The target is an N-acetylmuramoyl-L-alanine amidase family protein from an unclassified Lactonifactor, possibly a single domain of it.

Target sequence: MQTGWQRIGGTWYYLNGSGAMQTGWVLDGITWYYLIGSGAMQTGWQKIGRDWYYFNGSGAMAVNTWVGNSYVGADGRWIR

Starting antibody Fv, numbered sequentially along each chain: VH: EVQLQESGAELMKPGASVKISCKATGYNINKYALEWIKQRPGHSLEWIGEIAASLGVTYYNEKVKGKVTFTADASSNTAYMQLSSLTSEDSAVYYCARSDDEGEYWGQGTTLTVSS VL: DIELTQSPATLSVTPGDSVSLSCRASQSVDDNLHWYQQKSHESPRLLIKYASTLLSGIPSRFSGSGSGTDFTLSINSVETEDFGVYFCQQDDDTSETFGGGTKLDIK

Here is the predicted structure of the unmutated complex.
């Protein structure tokens, strides 16, 4: 049974403890990730709903920090 | 109050290019993402893409890559959408819109007619 | 692309009737599903964001429910100003999509 982060065809996916592929927001430890409906992990600046978020190259959501000249808050949302 | 004012109707020939403007008042266009939406007569709304200029990001619907270019001019507080190589399939109303946690604002629409 | 299928395509009702409009997504969009109203010759107007959150100034006879793939817009006791076309829209994916619309007509 496969669980956790899996790389398939160069794309990262997340399987929960029962092996089910996850979509949407995933919290792994204290770090948020976003998986689109296909299950693919997102990186870079992404619009989700009506807000923008930044995910680094490993997929980790940036919080309470500057990304270039743009700031993201505690919930990861771009603050103007 | 926030308002989006689009440029007026355009009548264009096939193969030409057109630039539609969307002037924002009541906020700084660099501080919010702006979307562009197409609606052909009798059809649903089609998302063309969006620009978040201060993030250095543009997103285009894959179906319009190579046809559409977004720009923004902070000094005039105006966003632009350029369509190139016009065909009759480009005849539609084009909306600019701002959708976020603070509000939802739409331009009045720009009618583009491409006639042979 | 995430496809949104709206049903029915047209719904004919008498003012005072209560109606439900369906939107089905081809894959989960969580609650990143929004509802718009468009009247003839007007820009779309956002009614409901995040499946169920009614925007300020929208009459309380409008409500939304659902999550994942199945969503419903309900209008309790339709009024004459409610006739028009209703679109669902998802922005869970980076490429946003709209449903085909449901036209609400007077019977």
């Amino acid at each position: 049974m496969q669980t956790g982060w899996q790389r398939i065809g160069g794309t990262w996916y997340y399987l929960n403890g029962s092996g089910a592929m996850q979509t949407g927001w995933v919290l792994d430890g204290i770090t948020w990730y976003y998986l689109i409906g296909s299950g693919a992990m997102q990186t870079g600046w992404q619009k989700i709903g009506r807000d923008w978020y930044y995910f680094n190259g490993s997929g980790a959501m940036a919080v309470n920090t500057w990304v270039g000249n743009s700031y993201v808050g505690a919930d990861g949302r771009w603050i103007r | 109050e926030v308002q989006l004012q689009e440029s007026g109707a355009e009548l264009m020939k096939p193969g030409a290019s057109v630039k539609i403007s969307c002037k924002a008042t009541g906020y700084n266009i660099n501080k919010y993402a702006l979307e562009w939406i197409k609606q052909r007569p009798g059809h649903s709304l089609e998302w063309i893409g969006e620009i978040a200029a201060s993030l250095g990001v543009t997103y285009y619907n894959e179906k319009v890559k190579g046809k559409v270019t977004f720009t923004a001019d902070a000094s005039s507080n105006t966003a632009y959408m350029q369509l190139s190589s016009l065909t009759s399939e480009d005849s539609a109303v084009y909306y600019c819109a701002r959708s976020d946690d603070e509000g939802e604002y739409w331009g009045q629409g720009t009618t583009l007619t491409v006639s042979s | 692309d995430i496809e949104l299928t709206q049903s029915p395509a047209t719904l004919s009702v008498t003012p005072g009737d209560s109606v439900s409009l369906s939107c089905r997504a081809s894959q989960s969009v969580d609650d990143n599903l929004h509802w718009y109203q468009q009247k003839s010759h007007e820009s779309p107007r956002l009614l409901i964001k995040y499946a169920s959150t009614l925007l300020s100034g929208i009459p309380s006879r409008f409500s939304g429910s659902g999550s994942g793939t199945d969503f419903t817009l309900s209008i309790n006791s339709v009024e004459t100003e409610d006739f028009g076309v209703y679109f669902c829209q998802q922005d869970d994916d980076t490429s946003e999509t709209f449903g085909g619309g449901t036209k609400l007509d007077i019977k």

Every structure and binding outcome described here is a computational prediction, not a measurement.

Trial 1 makes VH Asn30→Lys, and the result is expected to be a stronger binder than the starting design. Both side chains only graze target Trp78, so direct contact does not explain the gain, but the pose shifts. VH Trp47 now packs against target Lys47, VH Glu50 hydrogen-bonds to target Trp52, and VH Ala52 meets target Trp78. VH Ala33 leaves target Trp52, and VH Glu35 loses its salt bridge to target Lys47. VH Asp101 also moves away from target Asp51, which may relieve repulsion between the two acids. This variant becomes the incumbent, the best design so far.

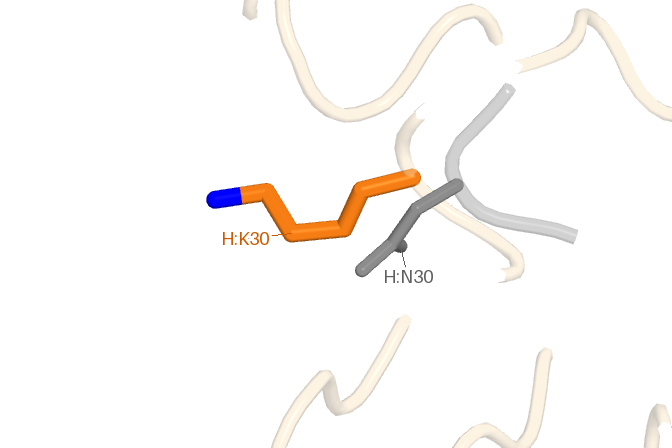
VH Asn30→Lys, with the old side chain in gray and the new in orange; target residues, blue in these close-ups, are too distant to appear here. Here and below, any dashes link polar atoms that lie close in one sampled model; the discussion ignores those that don't recur across predictions.

In trial 2, VL Asp91→Phe leaves predicted binding about the same. Phenylalanine packs against target Arg50 as the aspartate does, but cannot keep its salt bridge. That arginine gains a hydrogen bond from VL His34 and a salt bridge from VL Glu96, which may compensate. The incumbent stays.

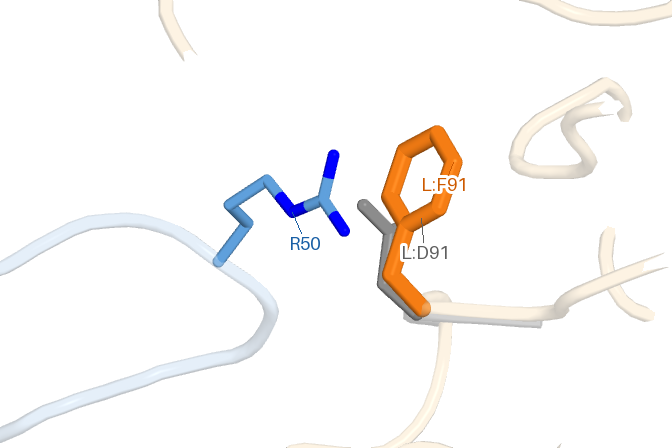
VL Asp91→Phe beside target Arg50.

Trial 3 combines VH Leu55→Gly/VL Asp92→Ser/VL Thr94→Glu and is predicted to destabilize the complex severely. In the incumbent, VH Leu55 packs against target Trp45, Trp52 and Trp78. VL Thr94 rests on target Lys47 and hydrogen-bonds to the backbone of target Lys47 and Gly49, while VL Asp92 only brushes that glycine. The variant has no reliable pose. Stripping away the leucine side chain is a plausible cause, though the three mutations cannot be separated.

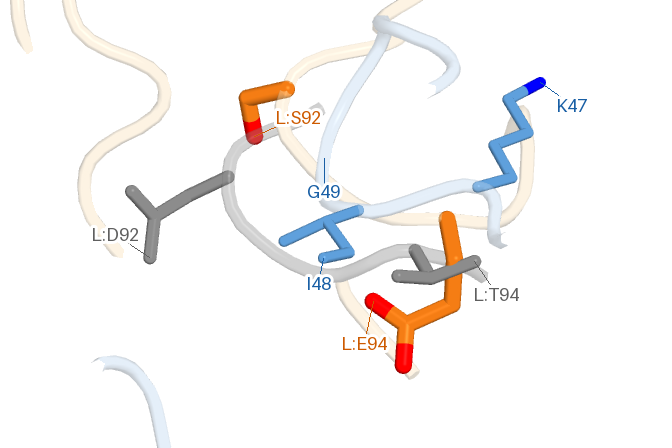
VL Thr94→Glu and VL Asp92→Ser near target Lys47, Ile48 and Gly49.

With VH Leu55→Asp alone, trial 4 is expected to give a much weaker binder. Again the pose cannot be placed with confidence. Aspartate is shorter than leucine, charged and costly to remove from water, so the three target tryptophans probably lose a hydrophobic partner they depend on.

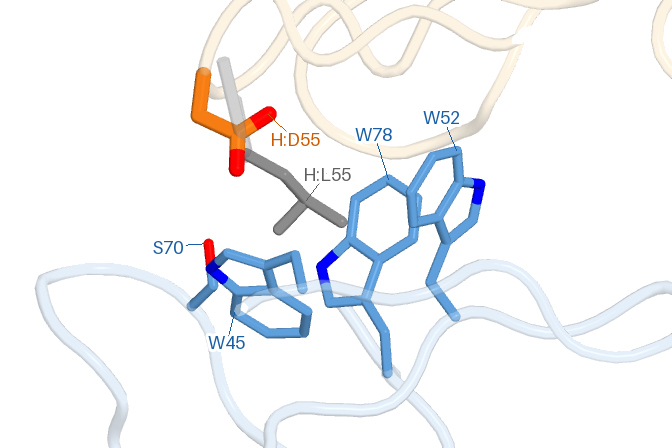
VH Leu55→Asp laid onto the incumbent's pose, with target Trp45, Trp52, Ser70 and Trp78.

Trial 5, VH Tyr32→Trp/VH Tyr59→Lys/VL Thr94→Asn, is predicted to destabilize the complex greatly. VH Tyr32 packs on and hydrogen-bonds to target Arg80 in the incumbent, VH Tyr59 lies against target Lys47 and Trp52, and VL Thr94 holds the target backbone. No dependable pose emerges once they are replaced. A lysine beside target Lys47 could be repelled, but no single mutation can be blamed.

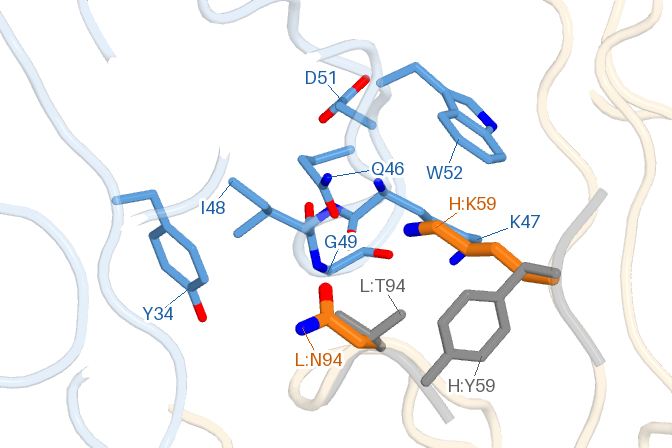
VL Thr94→Asn and VH Tyr59→Lys laid onto the incumbent's pose, near target residues including Lys47, Gly49 and Trp52.

Trial 6 introduces VL Asp91→Thr/VL Thr94→Ser, a pair predicted to stabilize the complex. VL Thr91 still packs on target Arg50, without the salt bridge. VL Ser94 keeps the threonine's packing and hydrogen bonds and adds a hydrogen bond from its own backbone to target Lys47. The smaller hydroxyl side chain may let the loop sit more snugly, although neither mutation is tested alone. Both pass into the new incumbent.

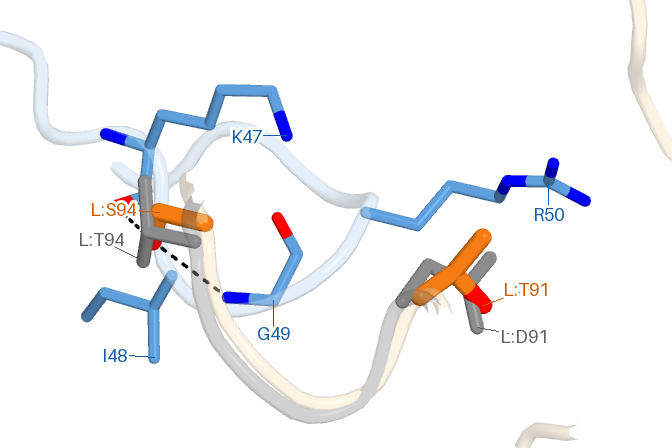
VL Thr94→Ser and VL Asp91→Thr with target Lys47, Ile48, Gly49 and Arg50.

VH Tyr32→Asp/VH Ala33→Thr/VH Ser99→Thr, in trial 7, is expected to be a stronger binder. VH position 32 trades packing on target Arg80 for a salt bridge with it, while VH Glu102 loses its own bridge to that arginine and VH Ala52 comes off target Trp52. VH Thr33 lightly touches target Trp52 and Arg80 as well as Trp78, and VH position 99 still only skims target Arg50. The new charge pair is a plausible source of the gain, but the credit belongs to the set, and all three are carried forward.

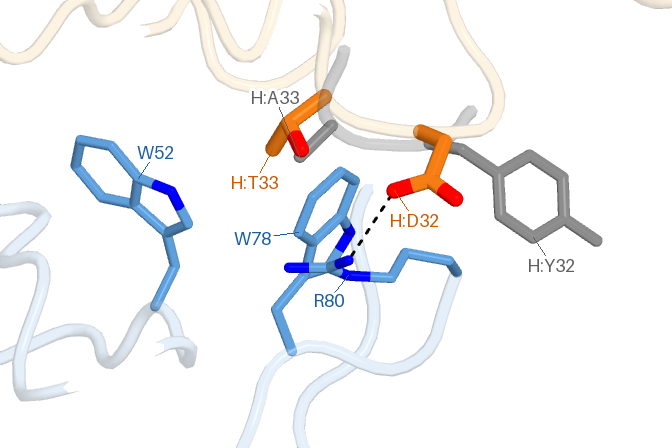
VH Tyr32→Asp and VH Ala33→Thr with target Trp52, Trp78 and Arg80.

Trial 8 tests VH Val57→Ser/VH Thr58→Asp, and a far weaker binder is expected. The valine packs against target Trp45 and Trp52 and the threonine grazes Trp52, whereas neither replacement keeps a steady contact. The pose shifts, VH Trp47 and Glu50 stop packing on target Lys47, and VH Glu50 loses its hydrogen bond to target Trp52. Making this stretch polar seems to loosen the neighboring contacts too.

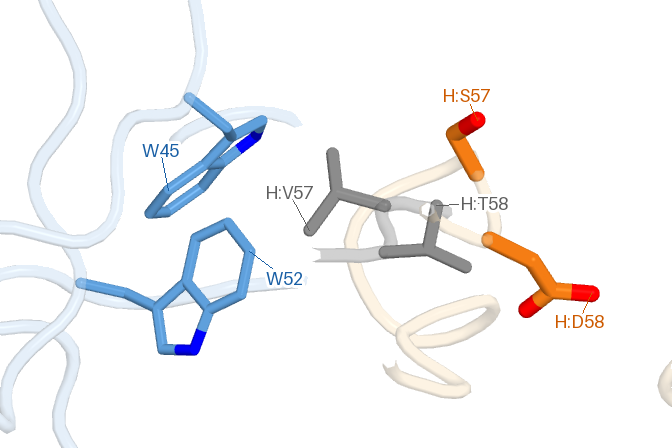
VH Val57→Ser and VH Thr58→Asp beside target Trp45 and Trp52.

In trial 9, VH Leu55→Lys is predicted to destabilize the complex sharply. Lysine still packs on target Trp45 and Trp78 and adds a hydrogen bond to target Ser70, but gives up target Trp52. VH Ala52, Val57 and Tyr59 each lose tryptophan packing, and new contacts from VH Thr33 and Glu50 apparently do not make up for it. With either charge faring badly, this site seems to need a compact nonpolar side chain.

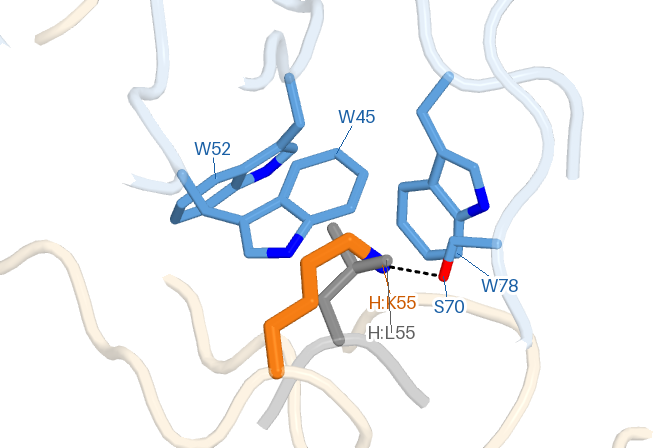
VH Leu55→Lys among target Trp45, Trp52, Ser70 and Trp78.

VL Asn32→Lys, in trial 10, has no clear effect on predicted stability. Neither residue holds a lasting contact with the target. Target Arg50 picks up a hydrogen bond from VH Thr99 and a salt bridge from VL Glu96 without evident benefit, and the incumbent is kept.

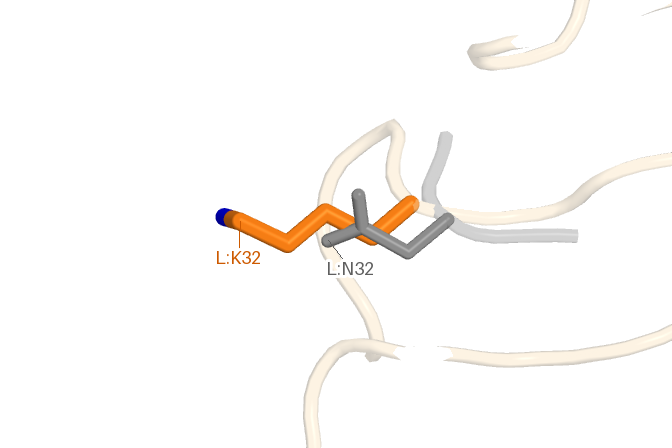
VL Asn32→Lys, with no target residue near enough to draw.

Trial 11 pairs VH Ala53→Pro/VL Asp93→Ser and is expected to bind about as well as the incumbent. VH position 53 makes no steady contact in either form, and VL position 93 only brushes target Gly49, so there is little to gain or lose. Neither mutation is adopted.

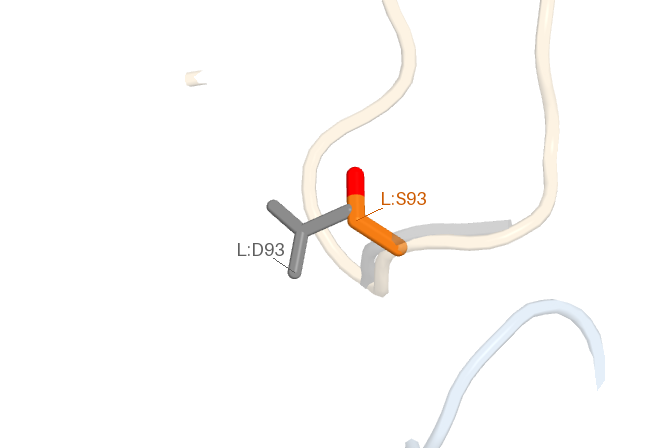
VL Asp93→Ser, with no target residue in drawing range.

For VH Lys31→Ser/VL Asp93→Ser in trial 12, predicted binding is essentially unchanged. Old and new residues make the same glancing contacts, VH position 31 with target Trp78 and Arg80 and VL position 93 with target Gly49. VH Thr33 gains packing on target Trp78, but the incumbent stands.

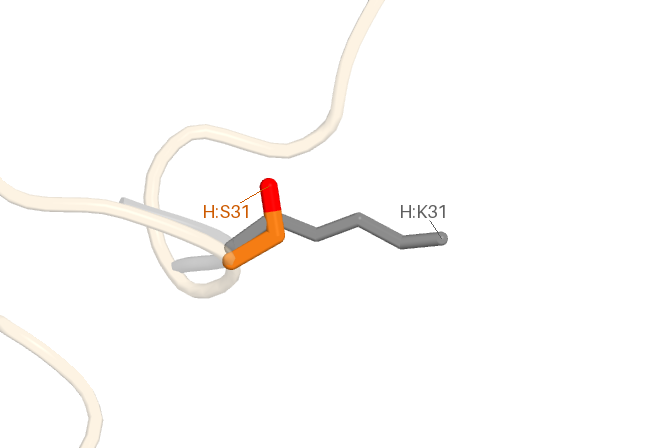
VH Lys31→Ser, with no target residue close enough to show.

Trial 13, VH Ser54→Gly/VH Thr58→Asp, is predicted neither to stabilize nor to destabilize the complex appreciably, and is not kept. The glycine loses a faint touch on target Trp78 and retains one on Ser70, while the aspartate grazes target Trp52 as the threonine does. VH Thr33 gains a hydrogen bond to target Arg80, and VH Ala52 packs on target Trp52. Since VH Asp58 is tolerated here, suspicion for trial 8 falls mainly on the loss of VH Val57.

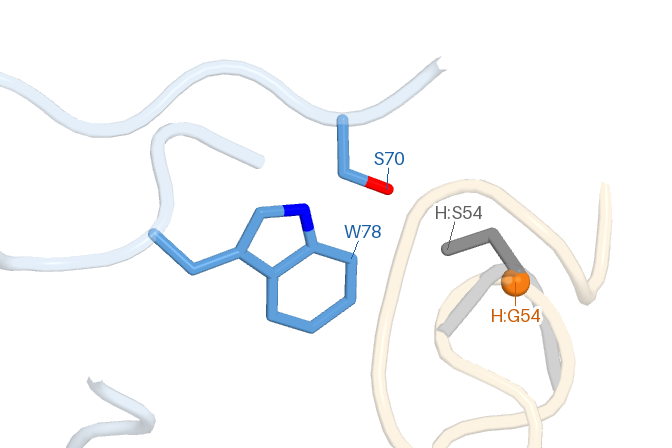
VH Ser54→Gly beside target Ser70 and Trp78.

In trial 14, VH Leu34→Ile/VL Ser95→Leu is expected to match the incumbent and does not replace it. Neither position engages the target steadily before or after, so the added hydrophobic bulk on VL presumably finds no partner there.

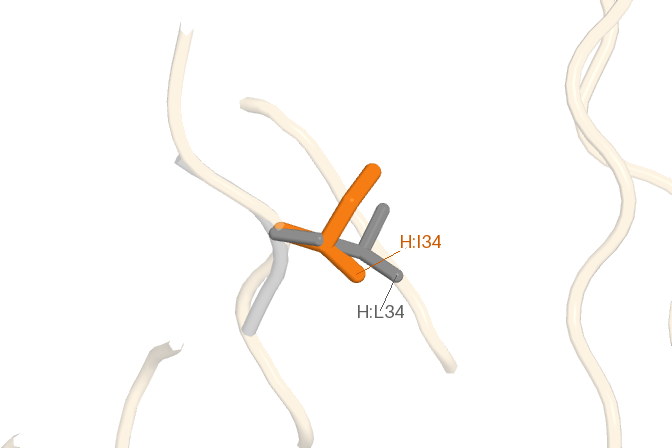
VH Leu34→Ile, with no target residue near enough to appear.

Trial 15 makes VH Val57→Ser/VH Thr58→Asp/VH Glu104→Asp, which is expected to be a much weaker binder. The Fv adopts a different pose, in which VH Ser57 hydrogen-bonds to target Arg77 in place of the valine's packing on Trp45 and Trp52. VH position 58 loses its light touch on target Trp52, and VH position 104 has no steady contact either way. As in trial 8, the valine appears to help hold the pose.

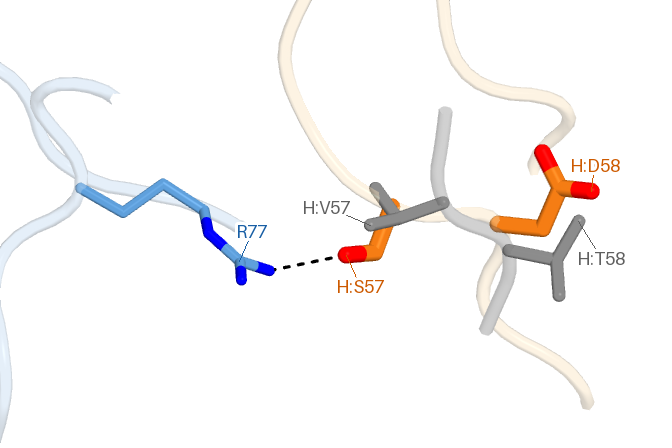
VH Val57→Ser and VH Thr58→Asp near target Arg77, with the incumbent laid onto the new pose.

VH Ser54→Gly/VL Asp93→Ser, in trial 16, leaves the predicted stability of the complex much as it is. The glycine again loses only marginal contact with target Trp78, and VL position 93 still skims target Gly49. A hydrogen bond from VH Thr33 to target Arg80 reappears, but the incumbent remains.

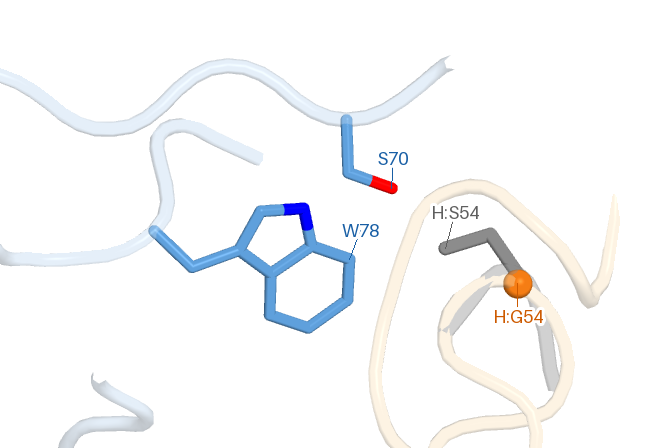
VH Ser54→Gly with target Ser70 and Trp78.

Trial 17 combines VH Leu55→Glu/VH Tyr59→Leu/VL Ser94→Arg and is predicted to destabilize the complex heavily. No trustworthy pose is found. The mutations put a charge among the target tryptophans, remove the ring lying on target Lys47 and Trp52, and place a large cation where serine hydrogen-bonds to Lys47. Earlier substitutions suggest that losing VH Leu55 could be enough, so little can be concluded about the other two.

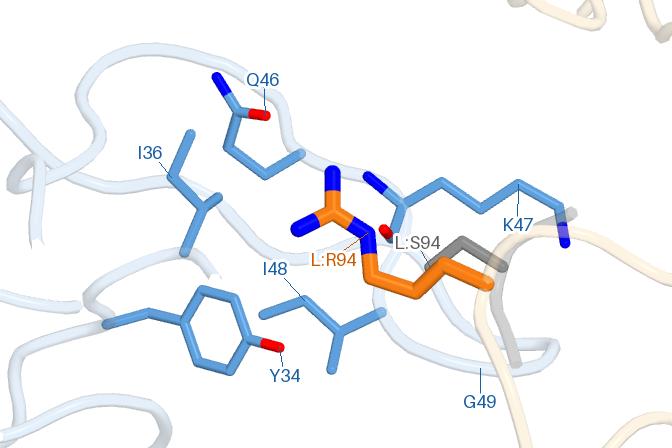
VL Ser94→Arg laid onto the incumbent's pose, near target residues including Lys47, Ile48 and Gly49.

Trial 18, VH Asp32→Tyr/VH Val57→Ser/VL Asp31→Asn, is expected to yield a weaker binder. The restored tyrosine packs on target Arg80 in place of the salt bridge. VH Ser57 keeps contact with target Trp52 but loses Trp45, while VH Ala52 gains packing on Trp52. VL position 31 has no steady contact in either form. Both VH mutations could contribute, and their shares are unresolved.

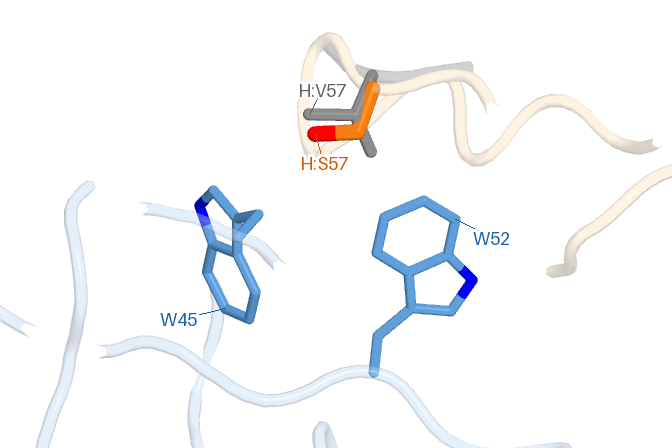
VH Val57→Ser beside target Trp45 and Trp52.

The best design overall is the incumbent from trial 7, carrying VH Asn30→Lys/VH Tyr32→Asp/VH Ala33→Thr/VH Ser99→Thr/VL Asp91→Thr/VL Thr94→Ser. It is expected to be a far stronger binder than the starting Fv, though its modelled interface is only moderately certain.

Final sequence: VH: EVQLQESGAELMKPGASVKISCKATGYNIKKDTLEWIKQRPGHSLEWIGEIAASLGVTYYNEKVKGKVTFTADASSNTAYMQLSSLTSEDSAVYYCARTDDEGEYWGQGTTLTVSS VL: DIELTQSPATLSVTPGDSVSLSCRASQSVDDNLHWYQQKSHESPRLLIKYASTLLSGIPSRFSGSGSGTDFTLSINSVETEDFGVYFCQQTDDSSETFGGGTKLDIK

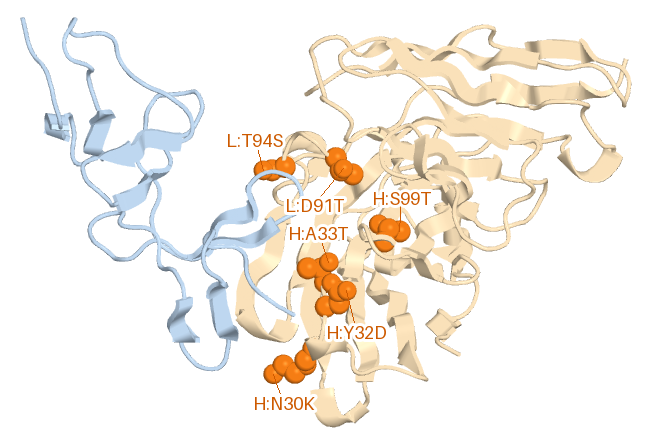
The whole final complex, with the target in pale blue, the Fv in pale orange and side chains that differ from the start as orange spheres.

Above all, the predictions favor nonpolar cover for target Trp45, Trp52 and Trp78. VH Leu55 reaches all three, supported by VH Val57, Ala52 and Tyr59. Target Lys47 is best served by a mix of packing and opposite charge: the rings of VH Trp47 and Tyr59 lie against it, while VH Glu50 and VL Glu96 form salt bridges. A small hydroxyl residue at VL position 94 suits the neighboring target backbone at Lys47 and Gly49. An acid at VH position 32, paired with target Arg80, also appears favorable, although both of these preferences come from combined mutations. Target Arg50 seems content with packing from VL position 91 and needs no salt bridge from it.

The predictions argue against charge or glycine at VH position 55 and serine at VH position 57, even where a new hydrogen bond results. Replacing VH Tyr59 or putting a larger residue at VL position 94 is suspect, but is only seen alongside other mutations. The substitutions tried at VH positions 31, 34, 53 and 54 and VL positions 32, 93 and 95, which touch the target lightly or not at all, make little difference to predicted binding.